This site on a DNA-packaging protein from Planococcaceae posed a mixed chemical problem: arginine and lysine sat beside large aromatic side chains, mostly in a loop. A nanobody had to cover greasy rings without stranding the charges and backbone groups around them.

Target: MAMTLDELKIRINATADDLVLQTKLDDAIDFVCGYLHRTFNDEKPMPLKVKRIVAKYVQSELTFTDGIKSESIDGLSQTFESKSERDNAIKAELRSTGLRKFAWYRG

Starting nanobody: QLQLVESGGGLVQAGGSLRLSCTASGSAYLMGWFRQGPGKEREFVAYINLISGNTYYADSVKGRFTISRDNAKNTLYLQMNSLKSEDTAVYYCAAEYVYNGEDYDVWGKGTRVTVSS

Co-folded model of the target and the binder:
Amino acid sequence: MAMTLDELKIRINATADDLVLQTKLDDAIDFVCGYLHRTFNDEKPMPLKVKRIVAKYVQSELTFTDGIKSESIDGLSQTFESKSERDNAIKAELRSTGLRKFAWYRG
Amino acid sequence: QLQLVESGGGLVQAGGSLRLSCTASGSAYLMGWFRQGPGKEREFVAYINLISGNTYYADSVKGRFTISRDNAKNTLYLQMNSLKSEDTAVYYCAAEYVYNGEDYDVWGKGTRVTVSS
């Protein structure tokens, strides 16, 4: 298990039920691992810095799903033009970890 | 689009050394070397993550090859020591770079290395 639901819950503020949270966690893990070209498991555990980024991805997904239109939520000012812009911000954070592998390709 | 130009290939005797260079037209965050020997598939040789500085090597070249970078010149090097006939190949530089938040892959045209007995 790369990251547990309990580990997610301690890193985010969420009111969604566990089924929704687990689904978004699975999606976030797939996005992150796909971009890094890495698999995490009990033998090769996910680093804490990656877990934080996964949690950030899930938090942003909950914000998009809730249909929040205000740029100021809980006193914060935040604007994303699209999921594409959010995804690119997450990718930039993942690149900064230094963990992204060169994908082997024959082309 | 980022461009890569390899140089430094040539004919060298077994046991000898050679240094390959790859000059990039701009910044990349992953750079590496691949090779294709006669009648073989293209294979991974070495790469560096330019964010972390971490280097990675194929088992067949560990201890003999060293990848490094001159950040000021956007130039990647492959120092090849203790060369063997099985190192004969066309060596390709490859990179990943970011443009407008998107990742792009690019390959050089290759430089030929021939190791003679």

All structures and changes in binding came from computation, not experiment. Numbering runs sequentially along each chain rather than by an antibody scheme.

Initially, binder L30, F34, Y47, A94 and E96 surrounded target F102. Binder E96 and D103 formed salt bridges with target R100 and R95, respectively, and binder N49 hydrogen-bonded to the target loop's backbone. Each trial was built on and compared with the reference, meaning the best design so far.

## Trial 1: S52G, N54D, V98T

Together, S52G, N54D and V98T were predicted to impair binding. Binder S52 had rested against target G98, and binder V98 against target R95. Neither glycine nor the more polar threonine kept those contacts, while binder position 54 had no steady partner either way. Lost packing was a plausible cause, though no replacement was isolated.

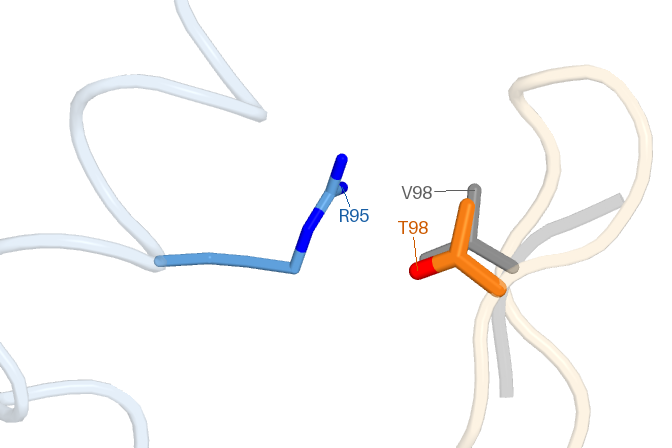
V98T beside target R95, with the old side chain gray, the new one orange and the target's residues blue. Throughout, dashed lines are the polar contacts of just the one model drawn; some don't hold up in repeat predictions, and the text doesn't count them.

## Trial 2: S52E

With S52E alone, computed binding went down. The glutamate traded packing against target G98 for a hydrogen bond to target S96. Meanwhile, binder N49 lost its bonds to the target backbone and binder I51 left target S96, suggesting that the longer, charged side chain disturbed its neighbors.

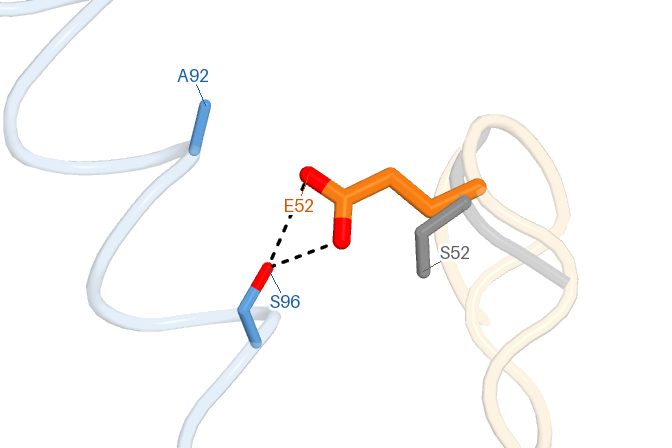
S52E near target A92 and S96, with the old binder laid onto the new pose.

## Trial 3: N49E, V98W

The N49E and V98W variant was far less likely to bind, by the model. It had no reliable pose from which to read new contacts. Binder N49 had bonded to the backbone of target G98 and R100, a job probably ill suited to glutamate, which is longer and lacks a side-chain donor. Tryptophan's bulk beside target R95 may also have mattered.

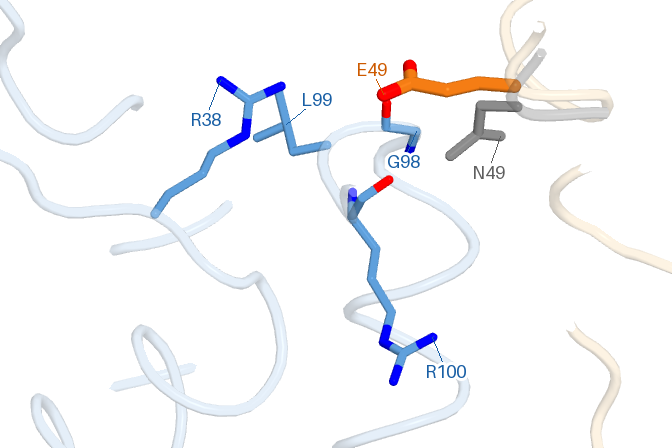
N49E with target R38, G98, L99 and R100.

## Trial 4: D103S

D103S was expected to give a much weaker binder. The aspartate had paired with target R95 while packing against and hydrogen-bonding to target Y35. With serine, the complex could not be modelled confidently. A short, neutral hydroxyl was apparently no substitute for the carboxylate in this basic patch.

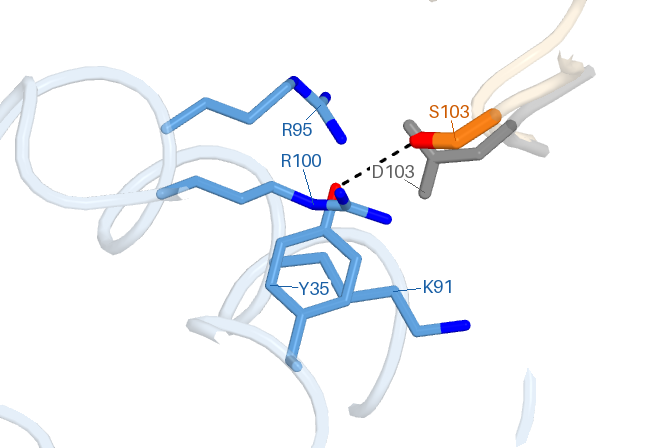
D103S among target Y35, K91, R95 and R100.

## Trial 5: Y29E, M31W, V98W

Combining Y29E, M31W and V98W lowered computed binding. Binder E29 made salt bridges with target R95 and R100, which the tyrosine had lain against, and binder D103 switched from the first arginine to the second. Binder W98 still met target R95, and binder position 31 still only grazed target F102. Extra charge pairs seemingly could not offset the lost ring or added bulk.

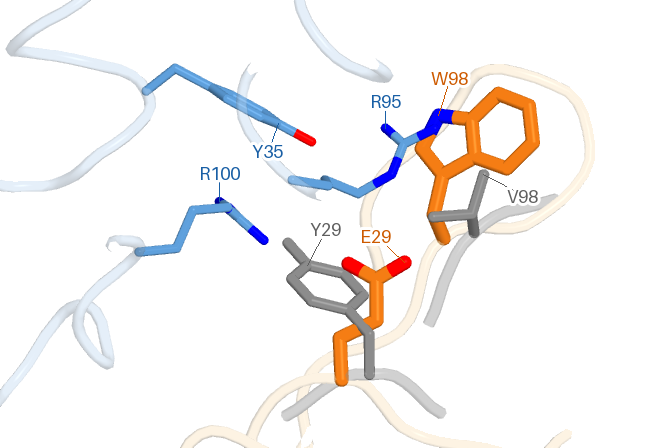
Y29E and V98W with target Y35, R95 and R100.

## Trial 6: A95N

The replacement A95N was predicted to impair binding severely. Binder A95 had only brushed target F102, yet the variant had no dependable pose, so direct contacts did not explain the result. A larger polar side chain may have disturbed the nanobody's own packing.

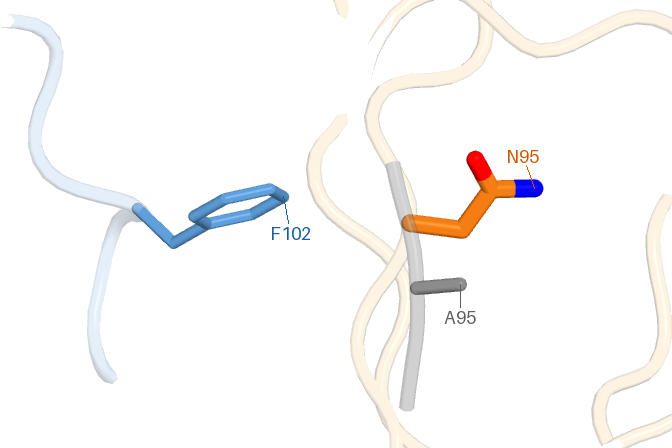
A95N next to target F102.

## Trial 7: Y29N

Y29N made the nanobody less likely to bind, by the model. Asparagine still touched target R95 but gave up the tyrosine's contacts with target R100. The pose shifted: binder L30 reached both arginines and binder R42 met target W104, while binder F34 left that tryptophan and binder Y47 left target K101 and F102. The ring at binder position 29 had probably helped seat the whole interface.

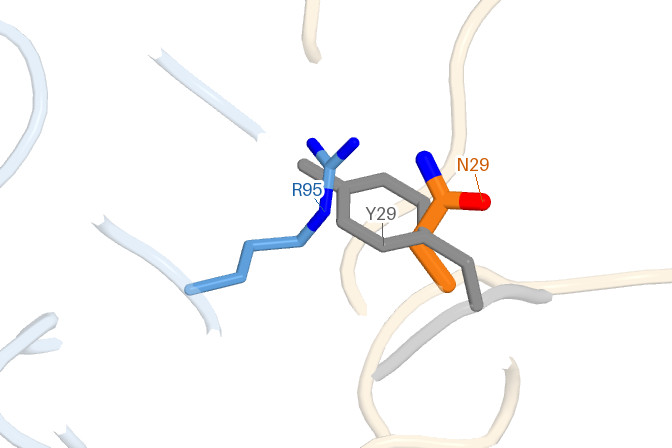
Y29N beside target R95, with the old binder superimposed on the new pose.

## Trial 8: Y29R, I51L, E96Q

After Y29R, I51L and E96Q, computed binding fell sharply, and no trustworthy pose emerged. Binder position 29 brought a positive charge toward target R95 and R100 just as binder position 96 lost the acid that had paired with the latter. Repulsion was a reasonable suspect, but reshaping binder I51, which had rested on target S96, could also have contributed.

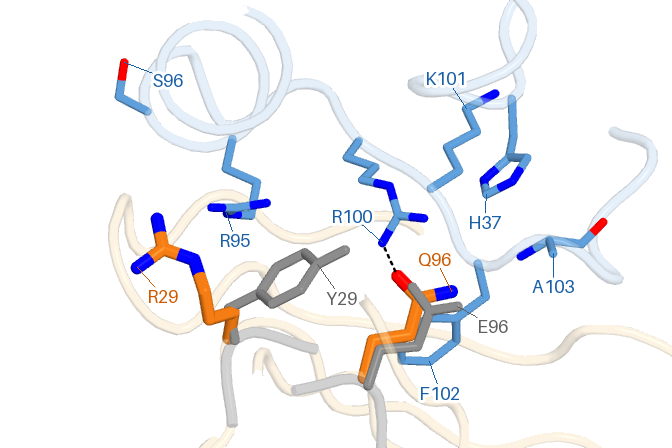
Y29R and E96Q with target residues including R95, R100 and F102.

## Trial 9: L30D

The L30D variant was expected to be a weaker binder. Leucine had lain against target F102, whereas aspartate hardly reached either that ring or target R100. New hydrogen bonds appeared from binder Y47 and S52 to the target backbone, and from binder Y56 to target R38. They apparently did not make up for the lost hydrophobic cover.

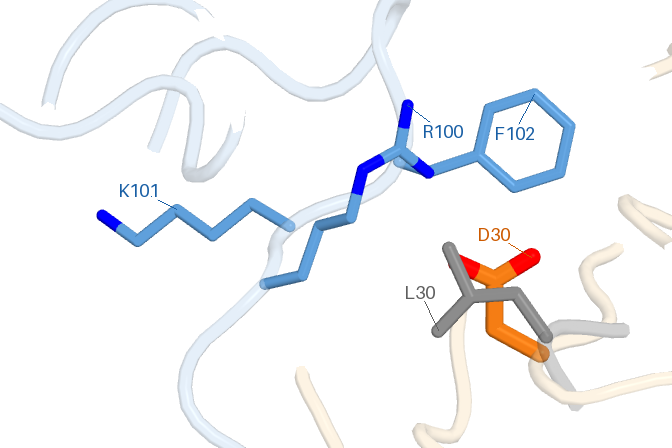
L30D near target R100, K101 and F102.

## Trial 10: Y29F, N54S, Y104K

Together, Y29F, N54S and Y104K were predicted to improve binding, and all three entered the reference. Binder F29 kept a ring against target R95 without the tyrosine's contacts to target R100, while binder S52 gained a hydrogen bond to the backbone of target G98. Binder positions 54 and 104 had no steady target partners before or after. The tyrosine hydroxyl at binder position 29 seemed dispensable, although no single replacement could be credited.

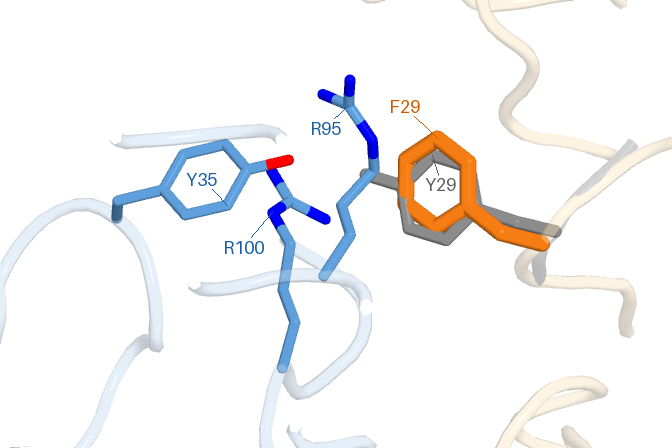
Y29F with target Y35, R95 and R100.

## Trial 11: G32Q

With G32Q, computed binding went down. Glutamine pressed against target F102, which glycine had scarcely touched. However, binder F44 and Y47 both left target Y105, and the latter also lost a hydrogen bond to the backbone of target F102. The added side chain may have taken up room that the target loop needed.

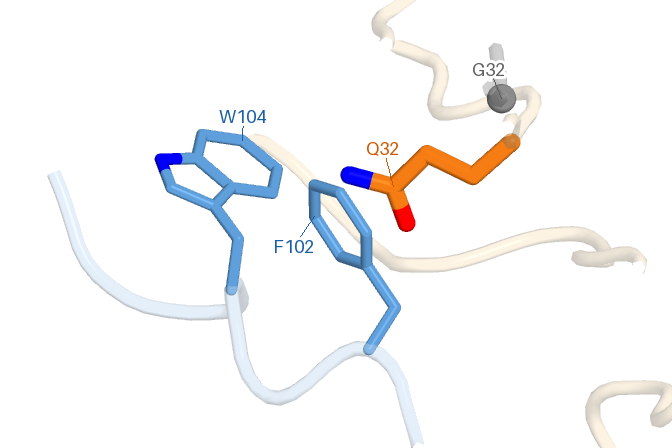
G32Q beside target F102 and W104.

## Trial 12: F29M, G32R, S52L

F29M, G32R and S52L left the nanobody far less likely to bind, by the model, with a pose too uncertain to interpret. The set removed the ring beside target R95, introduced a long cation near target F102, and replaced the serine bonded to target G98. Crowding at the two formerly small positions was plausible, but the effects could not be separated.

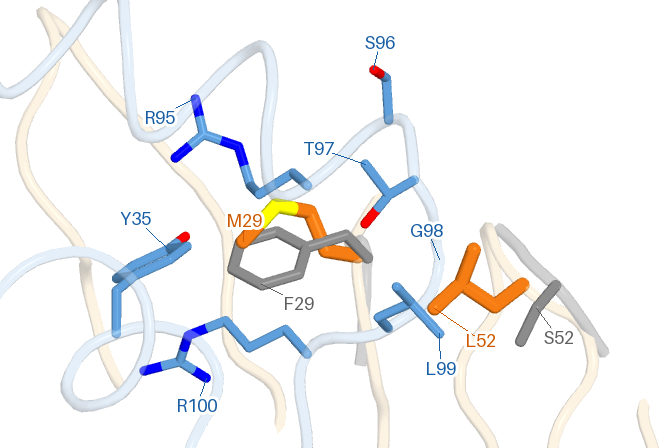
S52L and F29M near target R95, G98 and R100, with the variant laid onto the earlier design's pose.

## Trial 13: L30Q, N49D

The pair L30Q and N49D was predicted to impair binding. Binder Q30 stayed against target F102 and hydrogen-bonded to target R100, where leucine had only packed. Binder D49, though, lost the asparagine's backbone bonds to target G98 and R100. Binder I51 and S52 also left target G98, with the isoleucine meeting target R95 instead. As with N49E, the missing amide donor was a likely factor, though neither acid was tried alone.

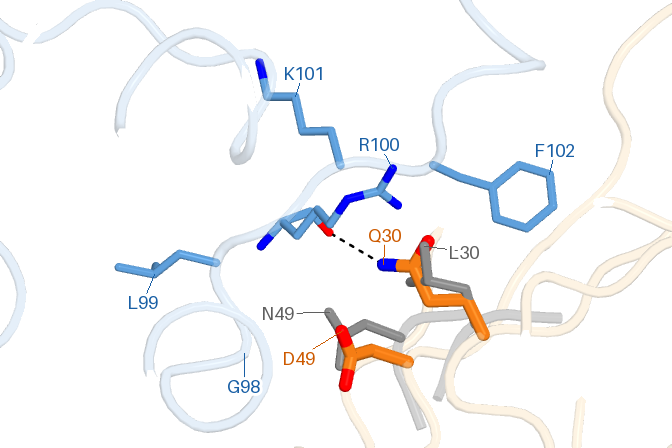
L30Q and N49D along the target loop from G98 to F102.

## Trial 14: L30I

L30I was expected to give a stronger binder and was carried forward. Isoleucine met target R100 and F102 just as leucine had, while binder E96 gained a hydrogen bond to the backbone of target A103. Branching closer to the backbone may have refined the fit while preserving the hydrophobic surface.

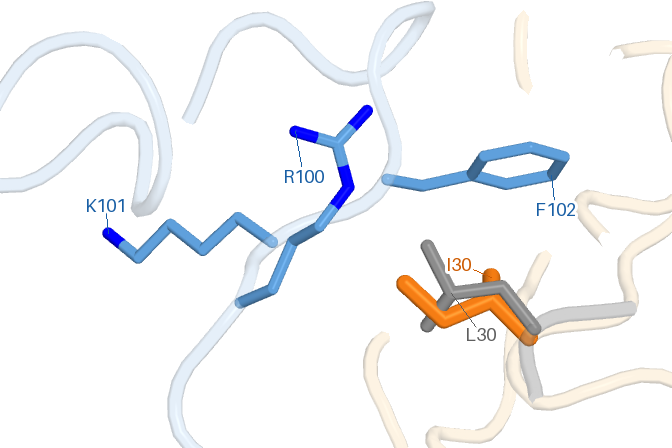
L30I with target R100, K101 and F102.

## Trial 15: Y99V, D105G

With Y99V and D105G, computed binding went up, and both joined the reference. Binder position 99 had no lasting target contact, and binder position 105 only skimmed target W104, before and after. Elsewhere, binder A94 reached target W104 and binder D103 added a salt bridge to target R100. The replaced residues' own contacts did not explain the gain, which may have come from the binder loop settling differently.

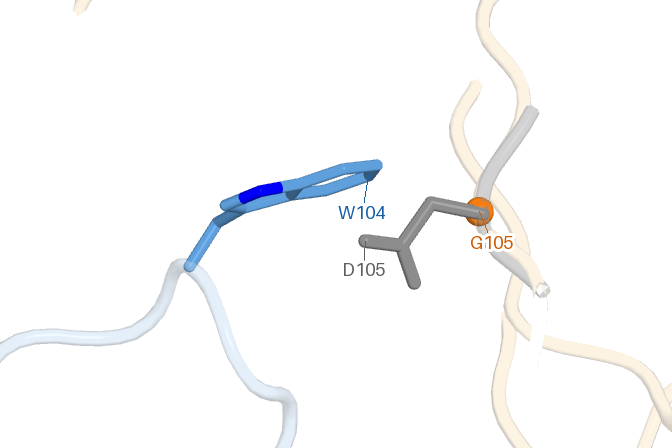
D105G near target W104.

## Trial 16: Y47W

Y47W left predicted binding essentially unchanged, so the reference kept its tyrosine. Either ring lay against target K101, F102 and Y105, and a new contact between binder I30 and target K101 brought no clear benefit. Tyrosine apparently supplied enough aromatic surface already.

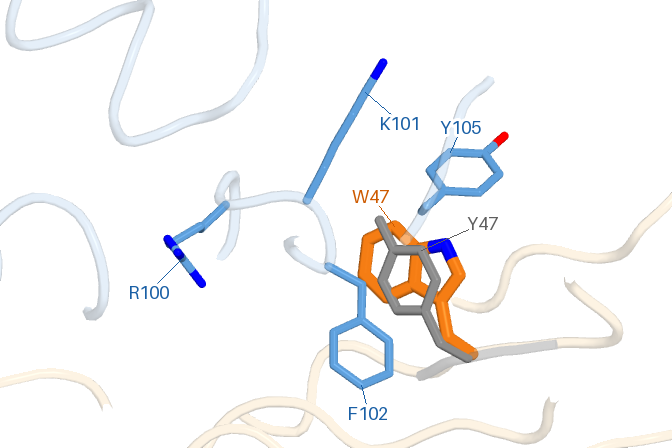
Y47W among target R100, K101, F102 and Y105.

## Trial 17: Y47I, V98L, N100V

The variant with Y47I, V98L and N100V was expected to be a much weaker binder and could not be placed reliably on the target. Binder Y47 had spanned target K101, F102 and Y105, a surface that isoleucine probably could not cover. Binder V98 had rested on target R95 and binder N100 had grazed target N88, so those replacements may have shared the blame.

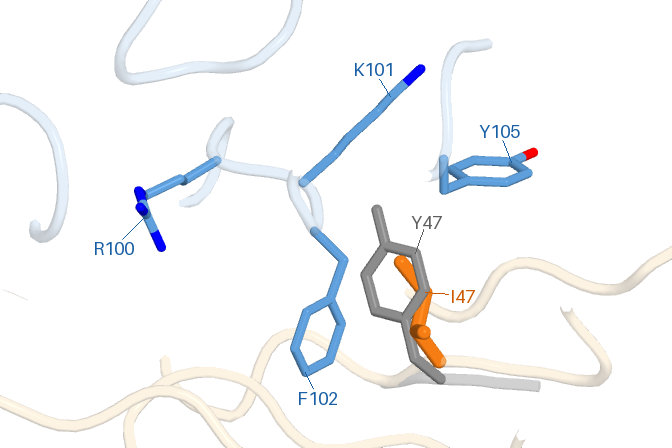
Y47I with target R100, K101, F102 and Y105.

## The final design and what the target favored

The best design came from trial 15 and carried Y29F, L30I, N54S, Y99V, Y104K and D105G. It was predicted to bind far better than the starting nanobody, with a confidently modelled interface.

Final nanobody: QLQLVESGGGLVQAGGSLRLSCTASGSAFIMGWFRQGPGKEREFVAYINLISGSTYYADSVKGRFTISRDNAKNTLYLQMNSLKSEDTAVYYCAAEYVVNGEDKGVWGKGTRVTVSS

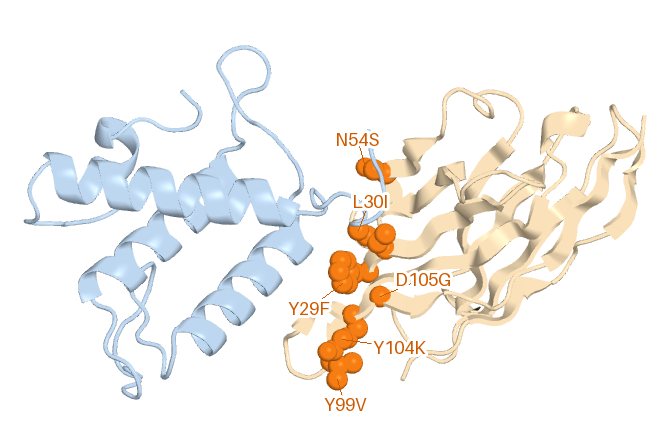
The whole final complex, with the target pale blue, the binder pale orange and the side chains that differ from the start as orange spheres.

The predictions favored a hydrophobic cradle for target F102, W104 and Y105. Binder I30 and an aromatic ring at position 47 lined it, along with binder F34, F44, A94 and W107, which were never varied. Target R95 and R100 were best served by both packing and charge: a ring at binder position 29, valine at 98, and acids at 96 and 103, with the clearest single-replacement evidence for positions 29 and 103. The target backbone around G98 suited an amide at binder position 49 and a small serine at 52.

The predictions argued against neutralizing binder D103, trading the ring at binder position 29 for a polar side chain, placing acids at binder positions 30, 52 and probably 49, or putting larger polar residues in place of binder G32 and A95. Added hydrogen bonds and salt bridges were not favored when they came at the cost of the cradle's packing or the grip on the target backbone.